An antibody Fv against a VOC family protein from Actinomycetes

An arginine on a loop of the target stood in the middle of this site, where the antibody's heavy (VH) and light (VL) domains both reached it. To one side lay a stretch rich in proline and small residues, and to the other a run of acidic side chains.

Target sequence: MVVVEQSPDLSADHHDRRRPGLNHLAFHVADRAALDSLTAEAPAHGWRLLHPDRHPHAGGEGHVAAYLEDEAGYEVELVAASTPRP

Starting Fv: VH: EVQLVQSGAEVKKPGESLKISCKASGYTFTDDNIGWVRQMPGKGLEWMGIILLKLSRTRYSPSFQGQVTISADKSISTAYLQWSSLKASDTAMYYCARVNKSNFAEDYWGQGTLVTVSS VL: DIQMTQSPSSLSASVGDRVTITCQASQDVEIFVNWYQQKPGKAPKLLIYDASKLQTGVPSRFSGSGSGTDFTLTISSLQPEDIATYYCQQDDVKNPRTFGQGTKVEIK

Numbering runs sequentially along each chain, and residues without a VH or VL label belong to the target. Every structure and effect on binding described here came from computation, not experiment.

At the start, CDR-H3 spanned P43 to R48 and reached the acidic run of E69, D70 and E71. CDR-H2 met E71, A72 and Y74, CDR-L1 covered R48 and L50 to P52, and CDR-L3 engaged R48, E69 and E71.

The first mutant combined VH K101M with VL F32Q. The lysine, in CDR-H3, had hydrogen bonded to the A44 backbone and rested against G46, while the phenylalanine, in CDR-L1, had lain against R48 and L50. For the complex, this pair was predicted to be strongly affinity-reducing. No reliable binding orientation emerged. Methionine cannot donate lysine's hydrogen bond and glutamine lacks a ring, so either loss could have been responsible.

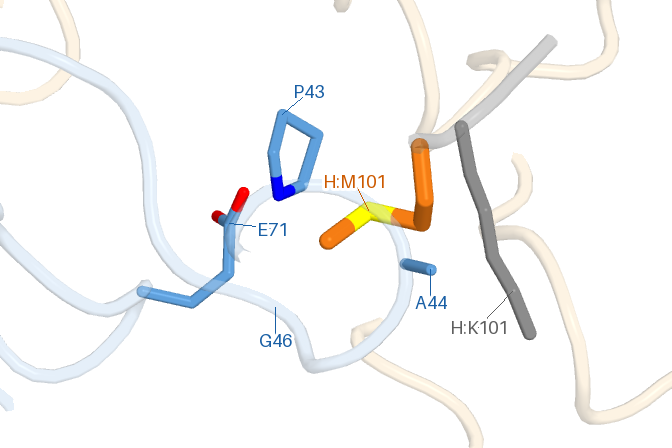
VH K101M near P43, A44, G46 and E71, with the old side chain gray, the new one orange and target residues blue. Each close-up shows one of several predicted models, with close polar atoms joined by dashes; a bond that most other predictions lack is treated as absent in the text.

VL F32G, made alone, removed the side chain that covered R48 and L50. Bearing this substitution, the Fv was predicted to bind far less strongly than the starting design. Again it could not be placed with confidence. An aromatic face suits both an arginine and a leucine, and glycine presumably left them uncovered.

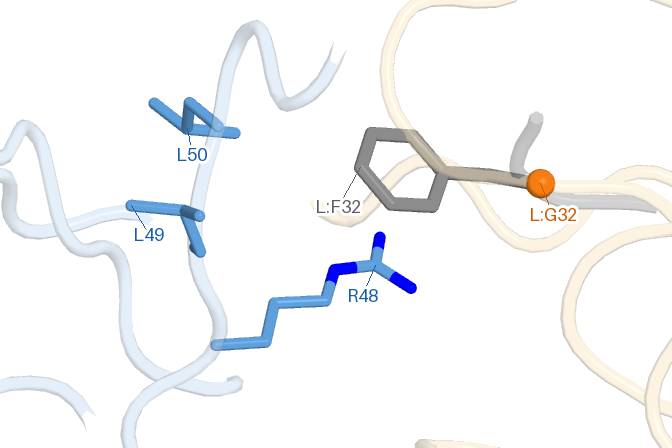
VL F32G beside R48, L49 and L50, laid onto the earlier design's pose.

The next mutant paired VL F32L with VL D92Q, replacing the ring over R48 and L50 and a CDR-L3 aspartate that sat near the like charge of E69. Carrying both, the modelled complex appeared much less stable than the starting one. Its geometry was too uncertain to read contacts from. Leucine may be a poor substitute for a flat ring, although the two mutations were not separated.

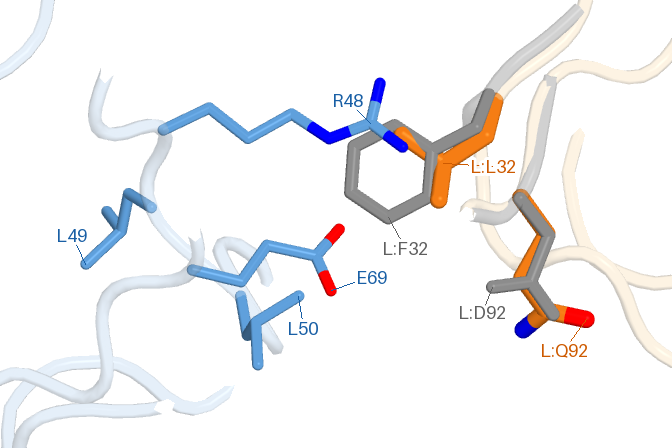
VL F32L and VL D92Q with R48, L49, L50 and E69, laid onto the earlier design's pose.

The Fv was then changed by VL D91N. This CDR-L3 aspartate had held R48 through a salt bridge and a backbone hydrogen bond. What followed was a predicted enhancement of binding, and the mutant became the best design so far. Asparagine kept the backbone bond and replaced the salt bridge with a neutral hydrogen bond. Giving up an ion pair is not an obvious gain, but the amide may have satisfied R48 while reducing the negative charge brought toward the target's acidic run.

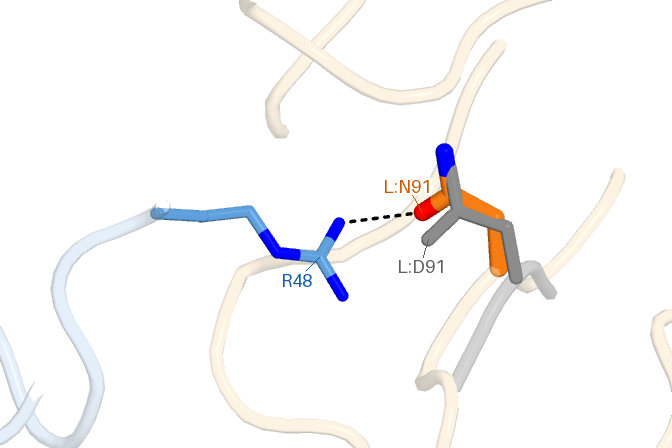
VL D91N beside R48.

On that background came VH L52D and VL I31F. The leucine, in CDR-H2, had leaned on E71 and A72, and the isoleucine, in CDR-L1, on P52. The variant was computed to be sharply affinity-reducing and was dropped. The phenylalanine reached P52 and D53, but the aspartate found no lasting partner. VH R59 gained a salt bridge to E71 and VL V93 met G73, while VH I50 left E71 and VL K94 lost a salt bridge to E75. Putting a carboxylate near E71 in place of a nonpolar contact was a plausible cause, though the bulkier ring may have contributed.

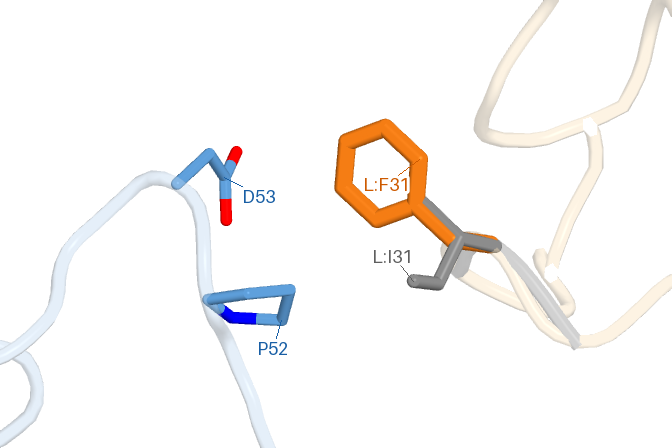
VL I31F with P52 and D53, the old binder laid onto the new pose.

VH K101R and VH S102A altered neighbors in CDR-H3. The lysine had bonded to the A44 backbone and touched A44 and G46, and the serine had bonded to the P43 backbone and rested on that proline. With these substitutions, the Fv was expected to bind more strongly than the best design so far, and both were carried forward. Arginine kept the bond and packing at A44, though not the G46 contact, and alanine stayed against P43 without a hydrogen bond. VL E30 also came near the like charge of D53. The contacts did not explain the gain, and neither mutation could claim it alone.

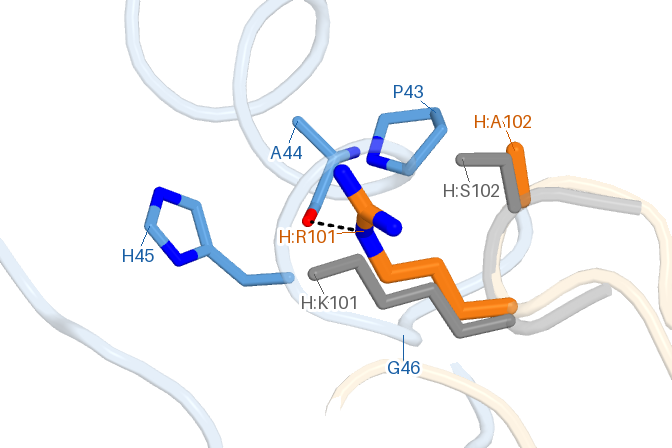
VH K101R and VH S102A along P43, A44, H45 and G46.

Another mutant brought together VH D32N, VH L55S and VH V99S. The aspartate, in CDR-H1, had no persistent target contact, the CDR-H2 leucine only grazed A72, and the CDR-H3 valine only grazed E71. Carrying all three, the modelled complex appeared about as stable as the best design so far, so they were not kept. VH S99 and the unchanged VH N33 now hydrogen bonded to E71, while VH N32 and VH S55 stayed clear of the target. The new bonds may only have repaid the cost of taking water away from the glutamate.

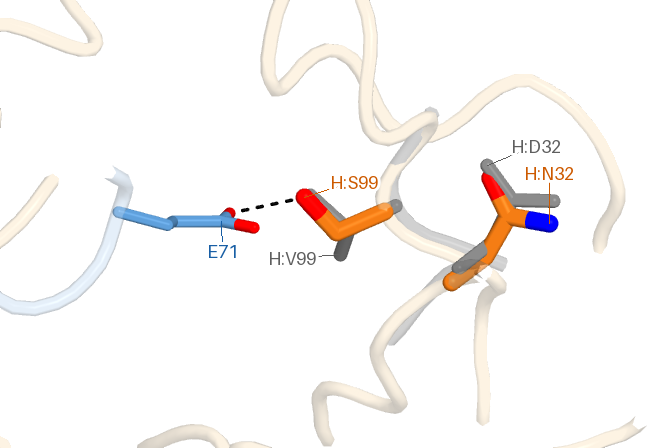
VH V99S and VH D32N near E71.

The Fv was next changed by VL F32Y and VL V93H, at the ring over R48 and L50 and at a CDR-L3 valine lying against E69 and E71. The predicted consequence was a large impairment of binding. Tyrosine stayed on R48 and bonded to the L49 backbone but left L50. Histidine touched L50 and E69 and bonded to the latter, but left E71. VL K94 lost its salt bridge to E69, although the like-charge approaches of VL E30 and VL D92 disappeared and VH R101 regained G46. New hydrogen bonds apparently could not make up for the rearranged packing.

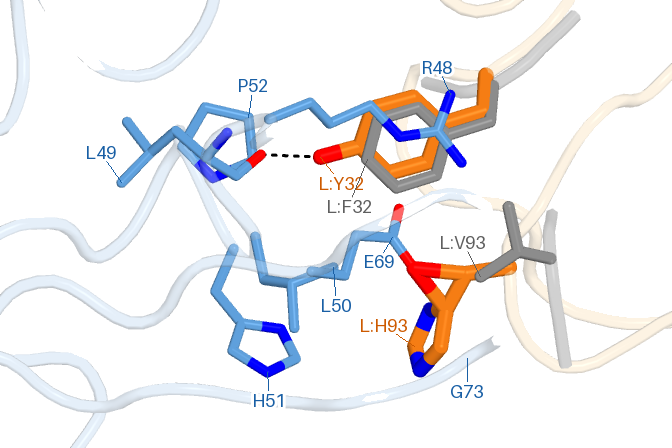
VL F32Y and VL V93H amid R48, L49, L50, H51 and E69.

VL E30Y and VL D92Y replaced two acidic residues. The CDR-L1 glutamate had lain against H51 and bonded to its side chain and backbone, close to D53, and the aspartate had sat near E69. This variant was predicted to be affinity-reducing and was set aside. VL Y30 still touched H51 but made no hydrogen bonds to it, VL Y92 merely brushed R48 and L50, and VH R101 picked up G46. The lost bonds to H51 probably outweighed any relief of charge repulsion.

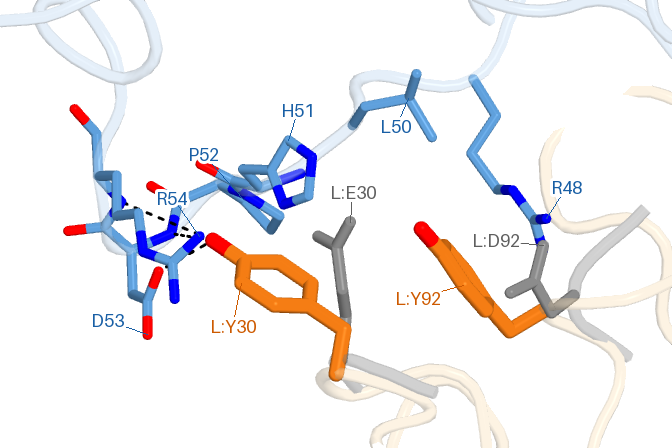
VL E30Y and VL D92Y with R48, L50, H51 and D53, the old binder laid onto the new pose.

VH V99S returned alongside VH F104H and VL E30H. The valine had skimmed E71, the glutamate had held H51, and the CDR-H3 phenylalanine had nestled among G46, R48, E69, D70 and E71. Bearing these substitutions, the Fv was predicted to bind much less strongly than the best design so far. No trustworthy arrangement of the complex was found. Since the serine had been tolerated in another combination, suspicion fell on the histidines, one shrinking a central nonpolar ring and the other removing the carboxylate at H51.

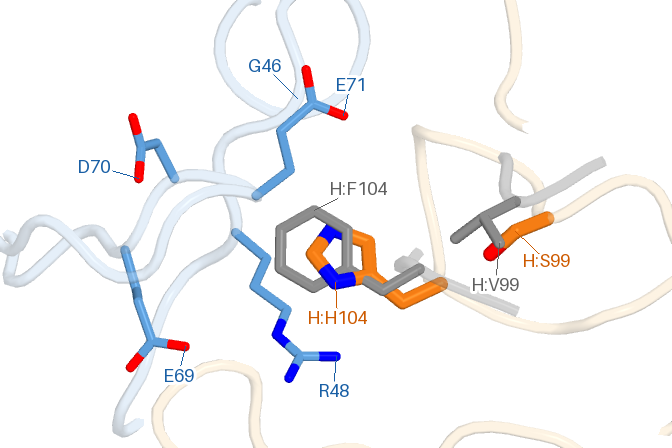
VH F104H and VH V99S with G46, R48, E69, D70 and E71.

VH L55S was then made by itself, at the leucine that just reached A72. Carrying it, the computed complex appeared as stable as the best design so far, which stayed in place. The serine made no regular contact, suggesting that this position lay too near the rim to matter much.

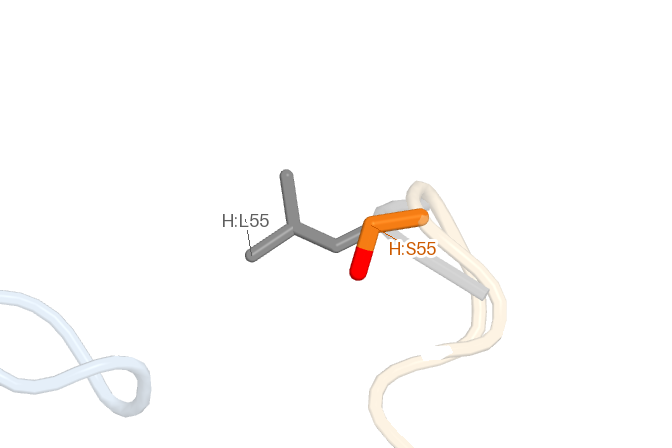
VH L55S, with the old binder laid onto the new pose and no target residue close enough to draw.

The Fv was changed by VH F104N, VL F32Y and VL D92E, affecting both phenylalanines that flanked R48 and the aspartate near E69. A severe impairment of binding was predicted. The orientation on the target was poorly defined. Asparagine could hardly fill the space of VH F104, but the added hydroxyl or the longer acid might also have done harm.

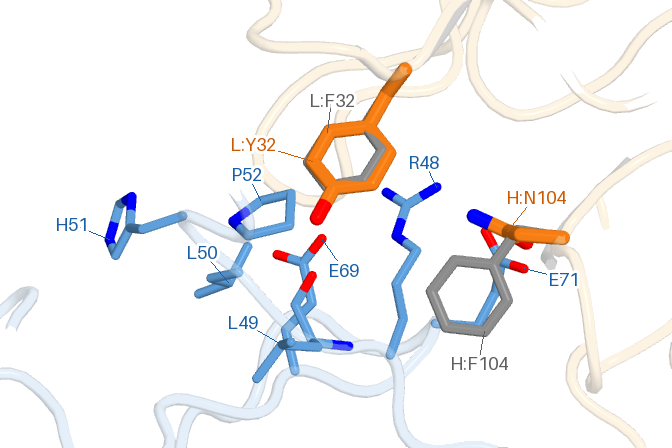
VL F32Y and VH F104N with R48, L50, E69 and E71, laid onto the earlier design's pose.

VH D32N and VH V99S were next combined with VL D92Q. The old residues had, respectively, stood clear of the target, grazed E71 and faced the like charge of E69. This variant was computed to be affinity-enhancing and became the best design so far. VH S99 and VH N33 bonded to E71, VH N32 remained out of contact, VL Q92 lightly touched R48, and the VH N103 backbone gained a bond to R48. VH I50 left E71 and VL K94 lost its salt bridge to E69. Both VH mutations had earlier been neutral alongside VH L55S, so removing the charge near E69 may have made the difference, though VL D92Q was never tested alone.

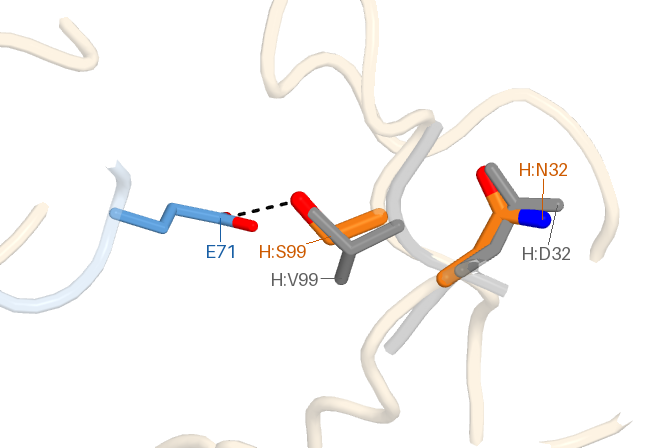
VH V99S and VH D32N beside E71.

VH S99T and VL N91I replaced the serine bonded to E71 and the asparagine bonded to R48. With this pair, the Fv was expected to bind less strongly than the best design so far. Threonine only skimmed E71, and isoleucine kept just its backbone bond to R48. VH N103 lost R48, VH F104 left E69, and VH R101 shifted its packing from A44 to H45. The branched side chains probably fitted less well, each giving up a hydrogen bond to a charged partner.

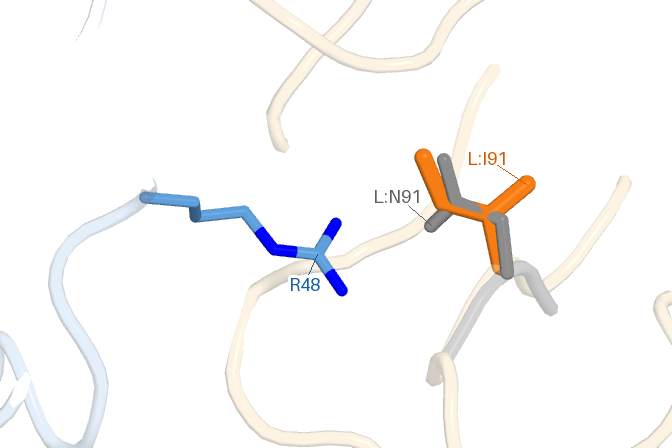
VL N91I beside R48.

VH R101Y and VH A102T replaced the arginine bonded to the A44 backbone and the alanine resting on P43. Carrying them, the modelled complex appeared less stable than the best design so far, and they were discarded. Tyrosine still touched A44 and threonine P43, but the hydrogen bond was gone. That loss was a likely cause, though a cost from the larger threonine could not be excluded.

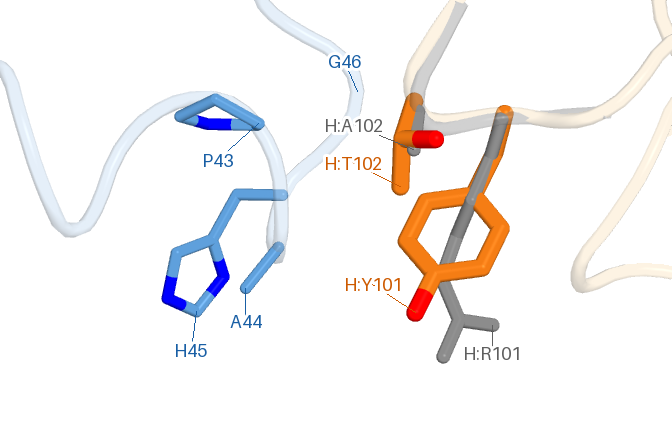
VH R101Y and VH A102T along P43, A44, H45 and G46, the old binder laid onto the new pose.

The best design overall carried VH D32N, V99S, K101R and S102A with VL D91N and D92Q. It was predicted to bind far better than the start, with moderate confidence in the modelled interface.

Final Fv: VH: EVQLVQSGAEVKKPGESLKISCKASGYTFTDNNIGWVRQMPGKGLEWMGIILLKLSRTRYSPSFQGQVTISADKSISTAYLQWSSLKASDTAMYYCARSNRANFAEDYWGQGTLVTVSS VL: DIQMTQSPSSLSASVGDRVTITCQASQDVEIFVNWYQQKPGKAPKLLIYDASKLQTGVPSRFSGSGSGTDFTLTISSLQPEDIATYYCQQNQVKNPRTFGQGTKVEIK

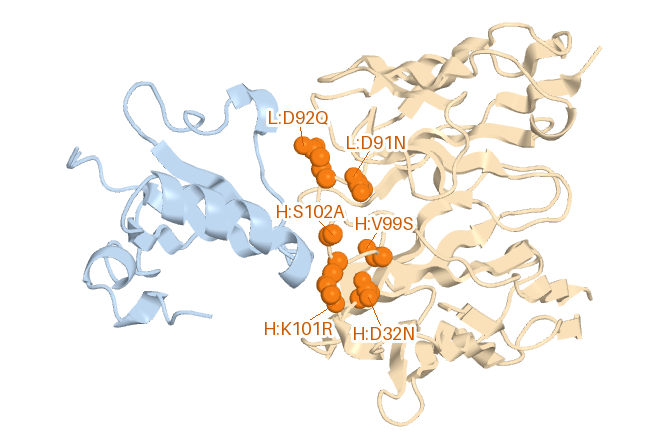
The whole final complex, with the target pale blue, the binder pale orange and side chains that differ from the start as orange spheres.

The predictions favored surrounding R48 with phenylalanines at VL 32 and VH 104 and a neutral hydrogen-bonding amide at VL 91. Every mutant that altered either ring fared far worse, although only VL F32G isolated the effect. At the edges, the favored design had a long basic donor at VH 101 for the A44 backbone, a small residue at VH 102 against P43, and glutamate at VL 30 for H51. E71 was served by polar groups from VH N33, VH S99 and VH R59, a salt bridge from VL R97, and nonpolar packing from VH L52 and VL V93. The predictions argued against acidic side chains facing the E69 to E71 run, and against trading established hydrogen bonds for bulk.